Target, the circadian clock protein KaiB: MSTIKLRLYIAGRTATAEKAIRNLHRIASELEQRGEELDIEVNDVLERPQLAEDERILAAPLLIKKLPPPVRRIVGDLSEQEKILIGIDLVTDKGSGDEEA

Starting antibody Fv and first baseline, each chain numbered sequentially: VH: QVQLVQSGAEVKKPGASVKVSCKASGYTFLFGTIHWVRQAPGQGLEWMGYIIPLFDETKYAQNFQDRVTMTRDTSISTAYMELSRLRSDDTAVYYCARSRRPVRLFGRVYWGQGTTVTVSS VL: DIVMSQSPSSLSASVGDRVTITCKSSQSLYNSKAKKNYLAWYQQKPGKSPKLLIYWASRLESGVPDRFSGSGSGTDFTLTISSLQPEDFATYYCQQQLSGHTFGQGTKLEIK

The predicted pose of the binder on its target:
Amino acid sequence: MSTIKLRLYIAGRTATAEKAIRNLHRIASELEQRGEELDIEVNDVLERPQLAEDERILAAPLLIKKLPPPVRRIVGDLSEQEKILIGIDLVTDKGSGDEEA
Amino acid sequence: QVQLVQSGAEVKKPGASVKVSCKASGYTFLFGTIHWVRQAPGQGLEWMGYIIPLFDETKYAQNFQDRVTMTRDTSISTAYMELSRLRSDDTAVYYCARSRRPVRLFGRVYWGQGTTVTVSS
Amino acid sequence: DIVMSQSPSSLSASVGDRVTITCKSSQSLYNSKAKKNYLAWYQQKPGKSPKLLIYWASRLESGVPDRFSGSGSGTDFTLTISSLQPEDFATYYCQQQLSGHTFGQGTKLEIK
Repeated sequence: MSTIKLRLYIAGRTATAEKAIRNLHRIASELEQRGEELDIEVNDVLERPQLAEDERILAAPLLIKKLPPPVRRIVGDLSEQEKILIGIDLVTDKGSGDEEA
Repeated sequence: QVQLVQSGAEVKKPGASVKVSCKASGYTFLFGTIHWVRQAPGQGLEWMGYIIPLFDETKYAQNFQDRVTMTRDTSISTAYMELSRLRSDDTAVYYCARSRRPVRLFGRVYWGQGTTVTVSS
Repeated sequence: DIVMSQSPSSLSASVGDRVTITCKSSQSLYNSKAKKNYLAWYQQKPGKSPKLLIYWASRLESGVPDRFSGSGSGTDFTLTISSLQPEDFATYYCQQQLSGHTFGQGTKLEIK
């Protein structure tokens, strides 16, 4: 089982940043309940400005899936869980709203 | 670097309460879960409960349910564990602990230095 | 709460020995949604905080030597040290992580 490596970058503790952290917590709890192995960090680039340069962060909040390959990046407050999971390749997009058991 | 720094040792009498603090640094306090674990002298580890600071959501071990309160102050990145109606068998080292996982305490785990609470008559 | 029982309470062994420690839970630790057993093993040396060895019953934590292994399912679990080293003399705890995070009472492993 490959580890899912996620990094969330924020720029200060704004309302949008707290919403992104809240939504990340919910996404992570769902993945953990599915038996996924997680490696998650939340970093504030105002506290560590070198991270903005190193990760080429032009907007925050920014979620980066570093593992498994490929690397995926999503900007925003992470408010739509299923779209986030599809956007980081952890759920296959099976068409608009259709899911067959 | 992640640090959990706990308040200093306490000496209490039976029937009193103690409140132990755990200040987080080097990591965002709002993500993840803070666990409280104690260890009496010469005894095993005893899980007391956890708090999820972002949601102010707690779960307590059954043995502590009616005597423990876990709280936090997100503005100073600090979690608290308060144990009431102390007994001599509450004498222990009390630890806060955290992992990078949202709920479960596994993977790289960061432990506070421990707070010795002595309950003596 | 889920009660955890370890056996034996203490154990004497020599360097190079194969050591087995067992853990029983009062109810199944298998989560069918995750397809995992929520059982962990910890090592603790005197005066030190505990160190995670095994999670999900059999998954080795990063940096832990492969002489450590975990097995079992449901209510019965085993920690095995295949060739005991001097640094392995410690107390070992199982911990359920299904409902709360309760520990077993511990197994003290001593040099013979």

Every structure and outcome here is a computer prediction, not a measurement.

## Variant 1

Problem: Gain, loss or no change from serine in place of light-chain Tyr38 and histidine in place of light-chain Trp56?

Solution: A predicted loss. Trp56 rests against KaiB Gly35 and Glu37, which histidine only grazes, and serine loses Tyr38's faint contacts. Shrinking these aromatics probably leaves less surface buried.

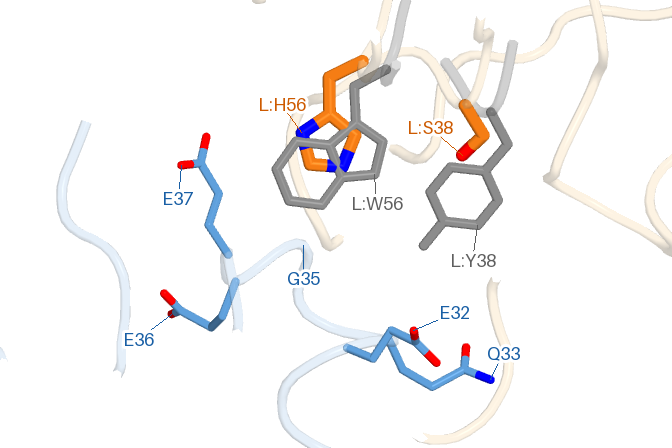
Light-chain His56 and Ser38 near KaiB Gln33, Gly35 and Glu37, with old side chains gray, new ones orange and the target blue. The close-ups each come from a single predicted structure, whose polar contacts are dashed; the text goes by what most predictions agree on, which may be fewer bonds.

## Variant 2

Problem: Do leucine in place of heavy-chain Phe31 and serine in place of heavy-chain Arg101 make a weaker binder?

Solution: No, predicted binding is about unchanged. Leucine loses KaiB Ile21 and Leu24 but keeps His25, Ile40 and Val42. Serine trades arginine's bonds with KaiB Glu37 and the Leu38 backbone for a hydrogen bond to Glu32. The effects may cancel, or both be small.

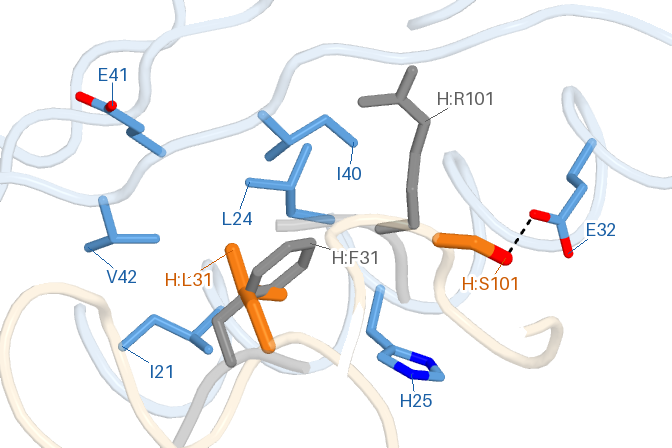
Heavy-chain Leu31 and Ser101 with KaiB Ile21, His25, Glu32 and Val42.

## Variant 3

Problem: Could you tell me whether serine in place of heavy-chain Arg101 and arginine in place of light-chain Lys33 improve affinity?

Solution: Yes, predicted affinity improves, and both swaps enter the baseline. Serine again bonds to KaiB Glu32. Where lysine only brushed the target, arginine forms a salt bridge with Glu30 and a hydrogen bond with Gln33, plausibly outweighing repulsion from KaiB Arg34.

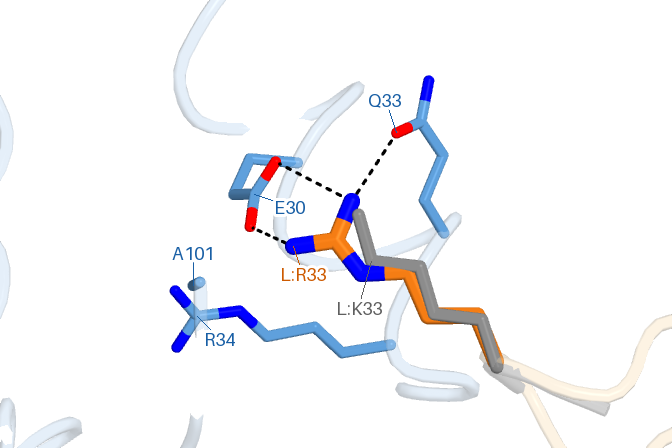
Light-chain Arg33 with KaiB Glu30, Gln33 and Arg34.

## Variant 4

Problem: Is the variant with methionine in place of heavy-chain Phe106 and phenylalanine in place of light-chain Tyr55 predicted to improve on the baseline?

Solution: No, it is roughly equal, so the baseline stands. Methionine takes over the contact with KaiB Glu32. Phenylalanine still lies against KaiB Glu37 without tyrosine's hydrogen bond, suggesting that the hydroxyl is dispensable.

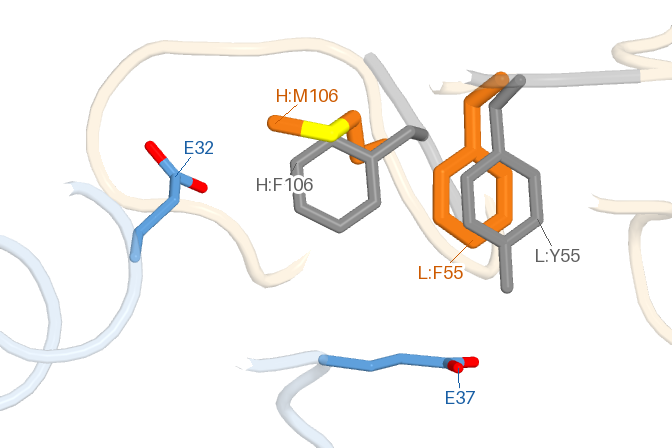
Light-chain Phe55 and heavy-chain Met106 with KaiB Glu32 and Glu37.

## Variant 5

Problem: Do lysine in place of heavy-chain Ser101 and tyrosine in place of heavy-chain Arg104 weaken the interaction?

Solution: Yes, the modelled interaction weakens. Both new residues touch KaiB Glu32, but serine's hydrogen bond and arginine's salt bridge to it disappear. Lysine's bond to the KaiB Leu38 backbone apparently cannot repay the cost of covering a carboxylate while removing its partners.

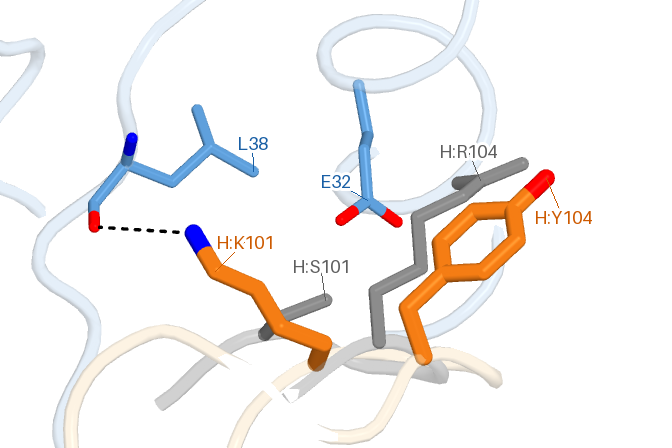
Heavy-chain Lys101 and Tyr104 with KaiB Glu32 and Leu38.

## Variant 6

Problem: Gain, loss or no change from asparagine in place of heavy-chain Thr28 and tyrosine in place of heavy-chain Phe31?

Solution: A large predicted gain, and both swaps are kept. Like phenylalanine, tyrosine sits between a KaiB helix (Ile21, Leu24, His25) and strand (Ile40, Val42). Asparagine still touches KaiB Val42 but loses threonine's hydrogen bond to its backbone. These contacts do not explain the gain.

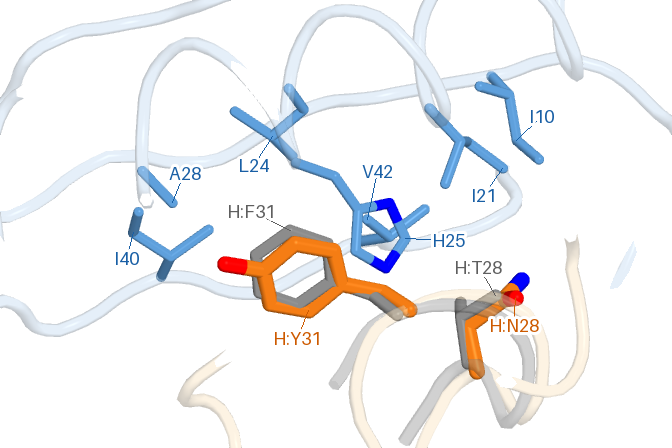
Heavy-chain Tyr31 and Asn28 with KaiB Leu24, His25, Ile40 and Val42.

## Variant 7

Problem: Do tyrosine in place of heavy-chain Leu54 and glutamate in place of light-chain Arg59 make a weaker binder?

Solution: Yes, far weaker in the prediction. Tyrosine loses leucine's contacts with KaiB Arg22 and His25, and the charge reversal removes a salt bridge to KaiB Glu37. Excess bulk, charge mismatch or both could be responsible.

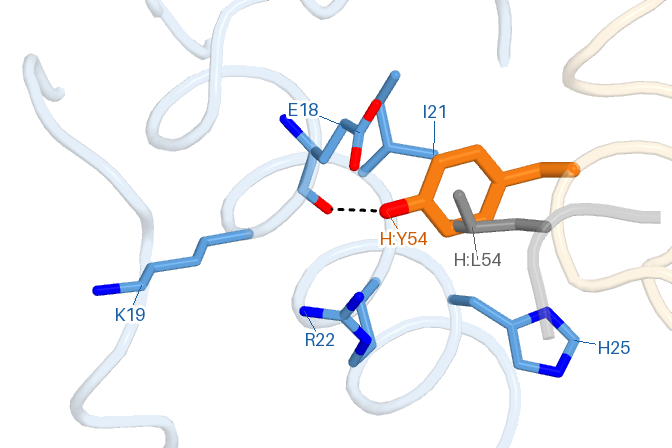
Heavy-chain Tyr54 with KaiB Glu18, Ile21, Arg22 and His25.

## Variant 8

Problem: Can you say whether phenylalanine in place of heavy-chain Asn28 and leucine in place of heavy-chain Tyr31 improve affinity?

Solution: No, predicted affinity drops. Phenylalanine adds contact with KaiB Ile21, but of tyrosine's partners leucine retains only His25 and Val42. It probably fills this largely hydrophobic patch less well than tyrosine.

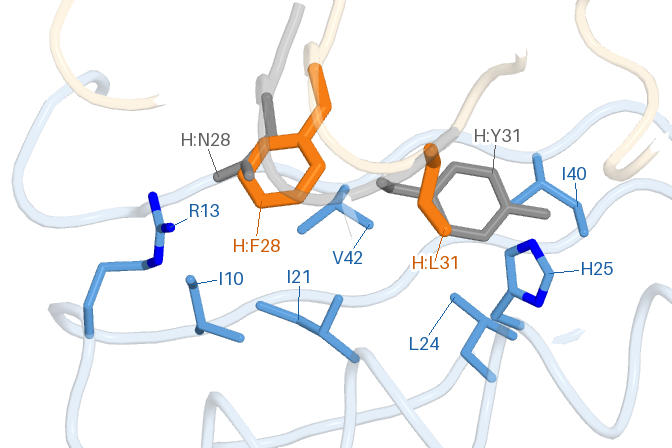
Heavy-chain Leu31 and Phe28 with KaiB Ile21, His25 and Val42.

## Variant 9

Problem: Are glutamate in place of heavy-chain Leu30 and leucine in place of heavy-chain Phe55 predicted to improve on the baseline?

Solution: No, they are a large step backward. Glutamate gains a salt bridge with KaiB Arg13 but leaves Ile21, while position 55 keeps KaiB Arg22 and loses His25. The new charge pair seems a poor exchange for packing along the helix.

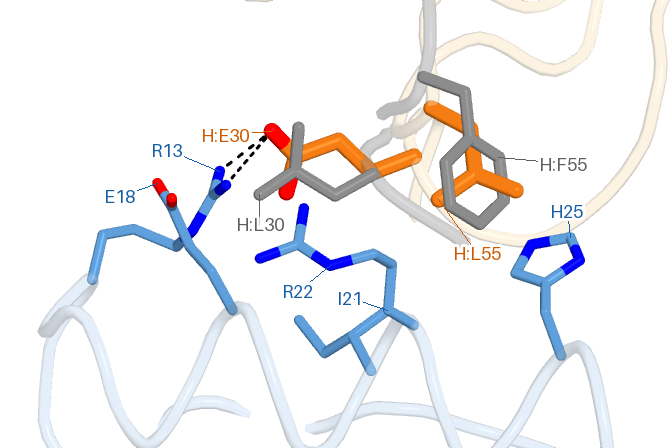
Heavy-chain Glu30 and Leu55 with KaiB Arg13, Ile21, Arg22 and His25.

## Variant 10

Problem: Do leucine in place of heavy-chain Tyr31 and serine in place of heavy-chain Phe106 weaken the interaction?

Solution: Yes, the predicted interaction weakens greatly. The swaps remove rings that covered KaiB's helix-and-strand patch and Glu32, respectively. The variant cannot be placed reliably on the target, so its new contacts are unknown.

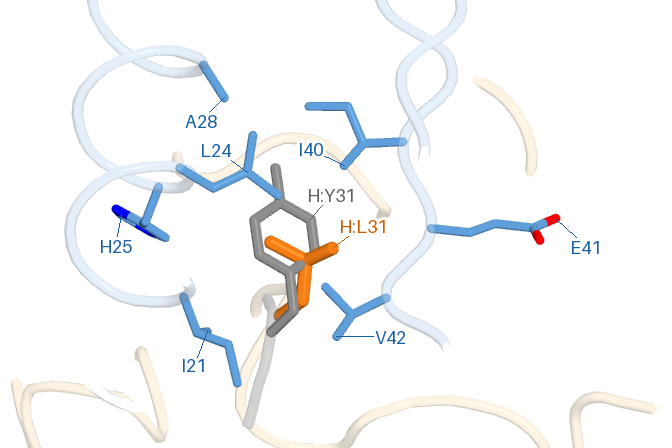
The swap to heavy-chain Leu31, with KaiB Leu24, His25 and Ile40.

## Variant 11

Problem: Gain, loss or no change from valine in place of heavy-chain Leu54 and asparagine in place of heavy-chain Arg100?

Solution: A predicted gain, and both join the baseline. Valine keeps KaiB Ile21 and Arg22 while releasing Glu18 and His25. Asparagine exchanges salt bridges with KaiB Asp39 and Glu41 for a hydrogen bond to the Ile40 backbone. Heavy-chain Ile52 and Phe55 gain helix contacts, so smaller residues may let their neighbours settle closer.

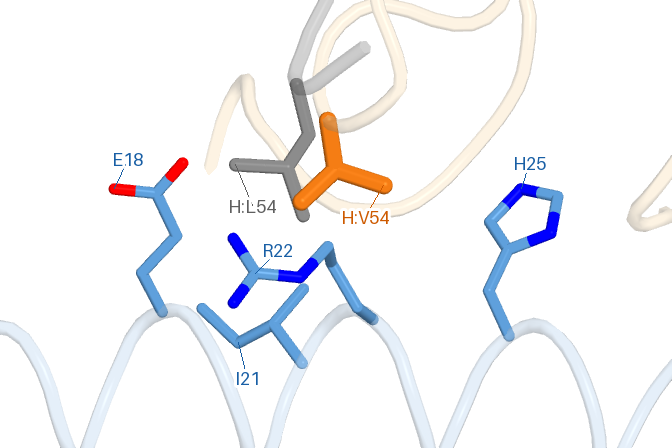
Heavy-chain Val54 with KaiB Ile21 and Arg22.

## Variant 12

Problem: Do glycine in place of heavy-chain Asn100 and lysine in place of light-chain Arg59 make a weaker binder?

Solution: No, computed binding is much the same, and neither is kept. Lysine preserves the salt bridge to KaiB Glu37. Glycine drops the bond to the KaiB Ile40 backbone, which appears to matter little.

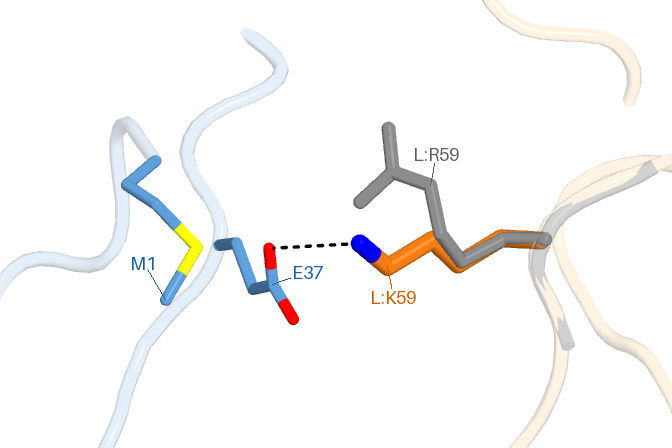
Light-chain Lys59 with KaiB Met1 and Glu37.

## Variant 13

Problem: Would you tell me whether threonine in place of light-chain Arg33 and asparagine in place of light-chain Ala34 improve affinity?

Solution: No, predicted affinity is about steady, and the baseline stays. Threonine gives up arginine's bonds to KaiB Glu30 and Gln33. Asparagine, like alanine, bonds to the Gln33 backbone, and adds packing along KaiB Gln33 to Gly35, perhaps compensating.

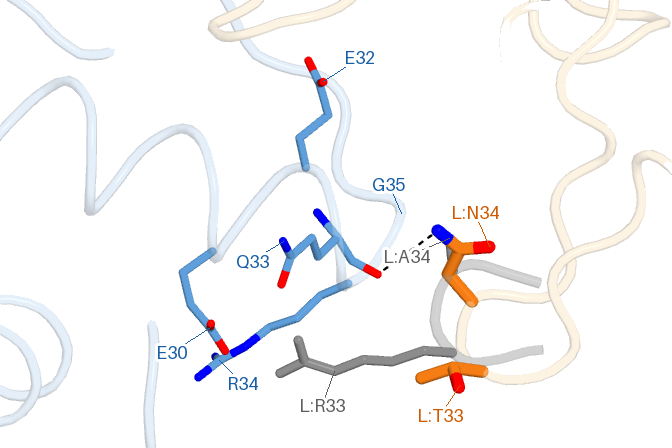
Light-chain Asn34 and Thr33 with KaiB Glu30, Gln33 and Arg34.

## Variant 14

Problem: Are glutamine in place of heavy-chain Leu30 and glutamate in place of heavy-chain Pro102 predicted to improve on the baseline?

Solution: No, they are a step backward. Glutamine still touches KaiB Ile21. Glutamate meets KaiB His25 and hydrogen-bonds to Ser29, but loses proline's fit against Ala28, Ser29 and Glu32. Added polarity or a looser loop may be the cost.

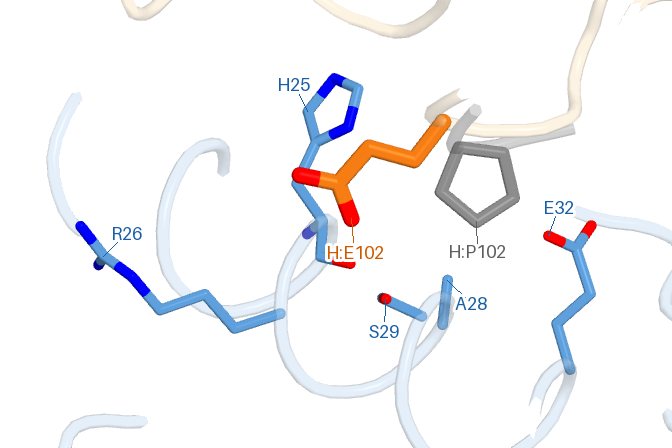
Heavy-chain Glu102 with KaiB His25, Ala28, Ser29 and Glu32.

## Variant 15

Problem: Do alanines in place of heavy-chain Gly32 and Phe55 weaken the interaction?

Solution: No, the modelled interaction is essentially unaffected, and the baseline holds. Position 32 loses a marginal contact with KaiB His25. Phe55 covered KaiB Arg22, His25 and Arg26, whereas alanine merely skims Arg22. A new hydrogen bond from heavy-chain Thr33 to KaiB His25 may offset this.

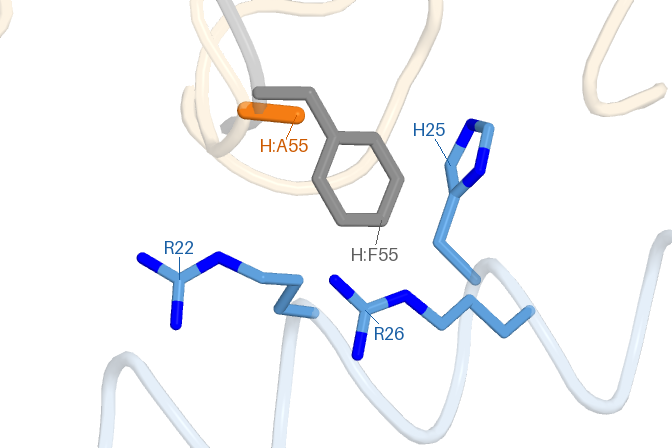
Heavy-chain Ala55 with KaiB Arg22, His25 and Arg26.

## What KaiB asks of a binder

The best design is variant 11, predicted to bind far better than the start: VH: QVQLVQSGAEVKKPGASVKVSCKASGYNFLYGTIHWVRQAPGQGLEWMGYIIPVFDETKYAQNFQDRVTMTRDTSISTAYMELSRLRSDDTAVYYCARSNSPVRLFGRVYWGQGTTVTVSS VL: DIVMSQSPSSLSASVGDRVTITCKSSQSLYNSRAKKNYLAWYQQKPGKSPKLLIYWASRLESGVPDRFSGSGSGTDFTLTISSLQPEDFATYYCQQQLSGHTFGQGTKLEIK

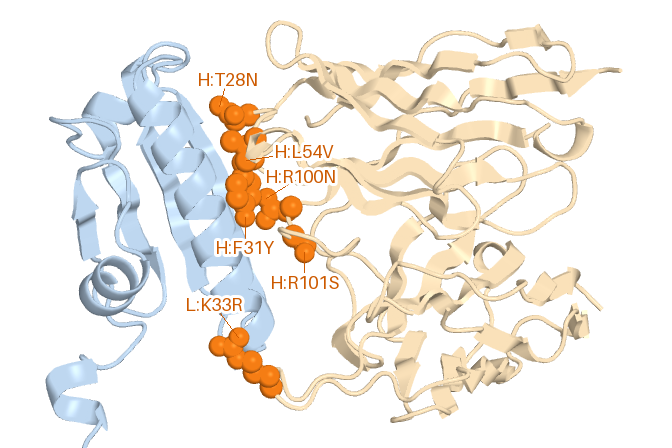
The final complex, with KaiB pale blue, the binder pale orange and side chains changed from the start as orange spheres.

This design carries heavy-chain Asn28, Tyr31, Val54, Asn100 and Ser101, plus light-chain Arg33. The swaps come in pairs, so individual credit remains uncertain.

On the heavy chain, the predictions favor tyrosine at 31, paired with Asn28, between KaiB's helix and strand, and modest nonpolar residues at 30, 54 and 102 along the helix. They favor polar partners for KaiB Glu32, here heavy-chain Ser101 and Arg104. On the light chain, they favor Trp56 and a positive charge at 59 beside KaiB Glu37, with Arg33 or Asn34 engaging KaiB Gln33.

Heavy-chain positions 55 and 100 can accept small residues, and 106 accepts methionine. Within the limits of paired swaps, the predictions argue against polar replacements at heavy-chain 30 and 102, a bulky ring at heavy-chain 54, leucine in place of heavy-chain Tyr31, and an acid facing KaiB Glu37.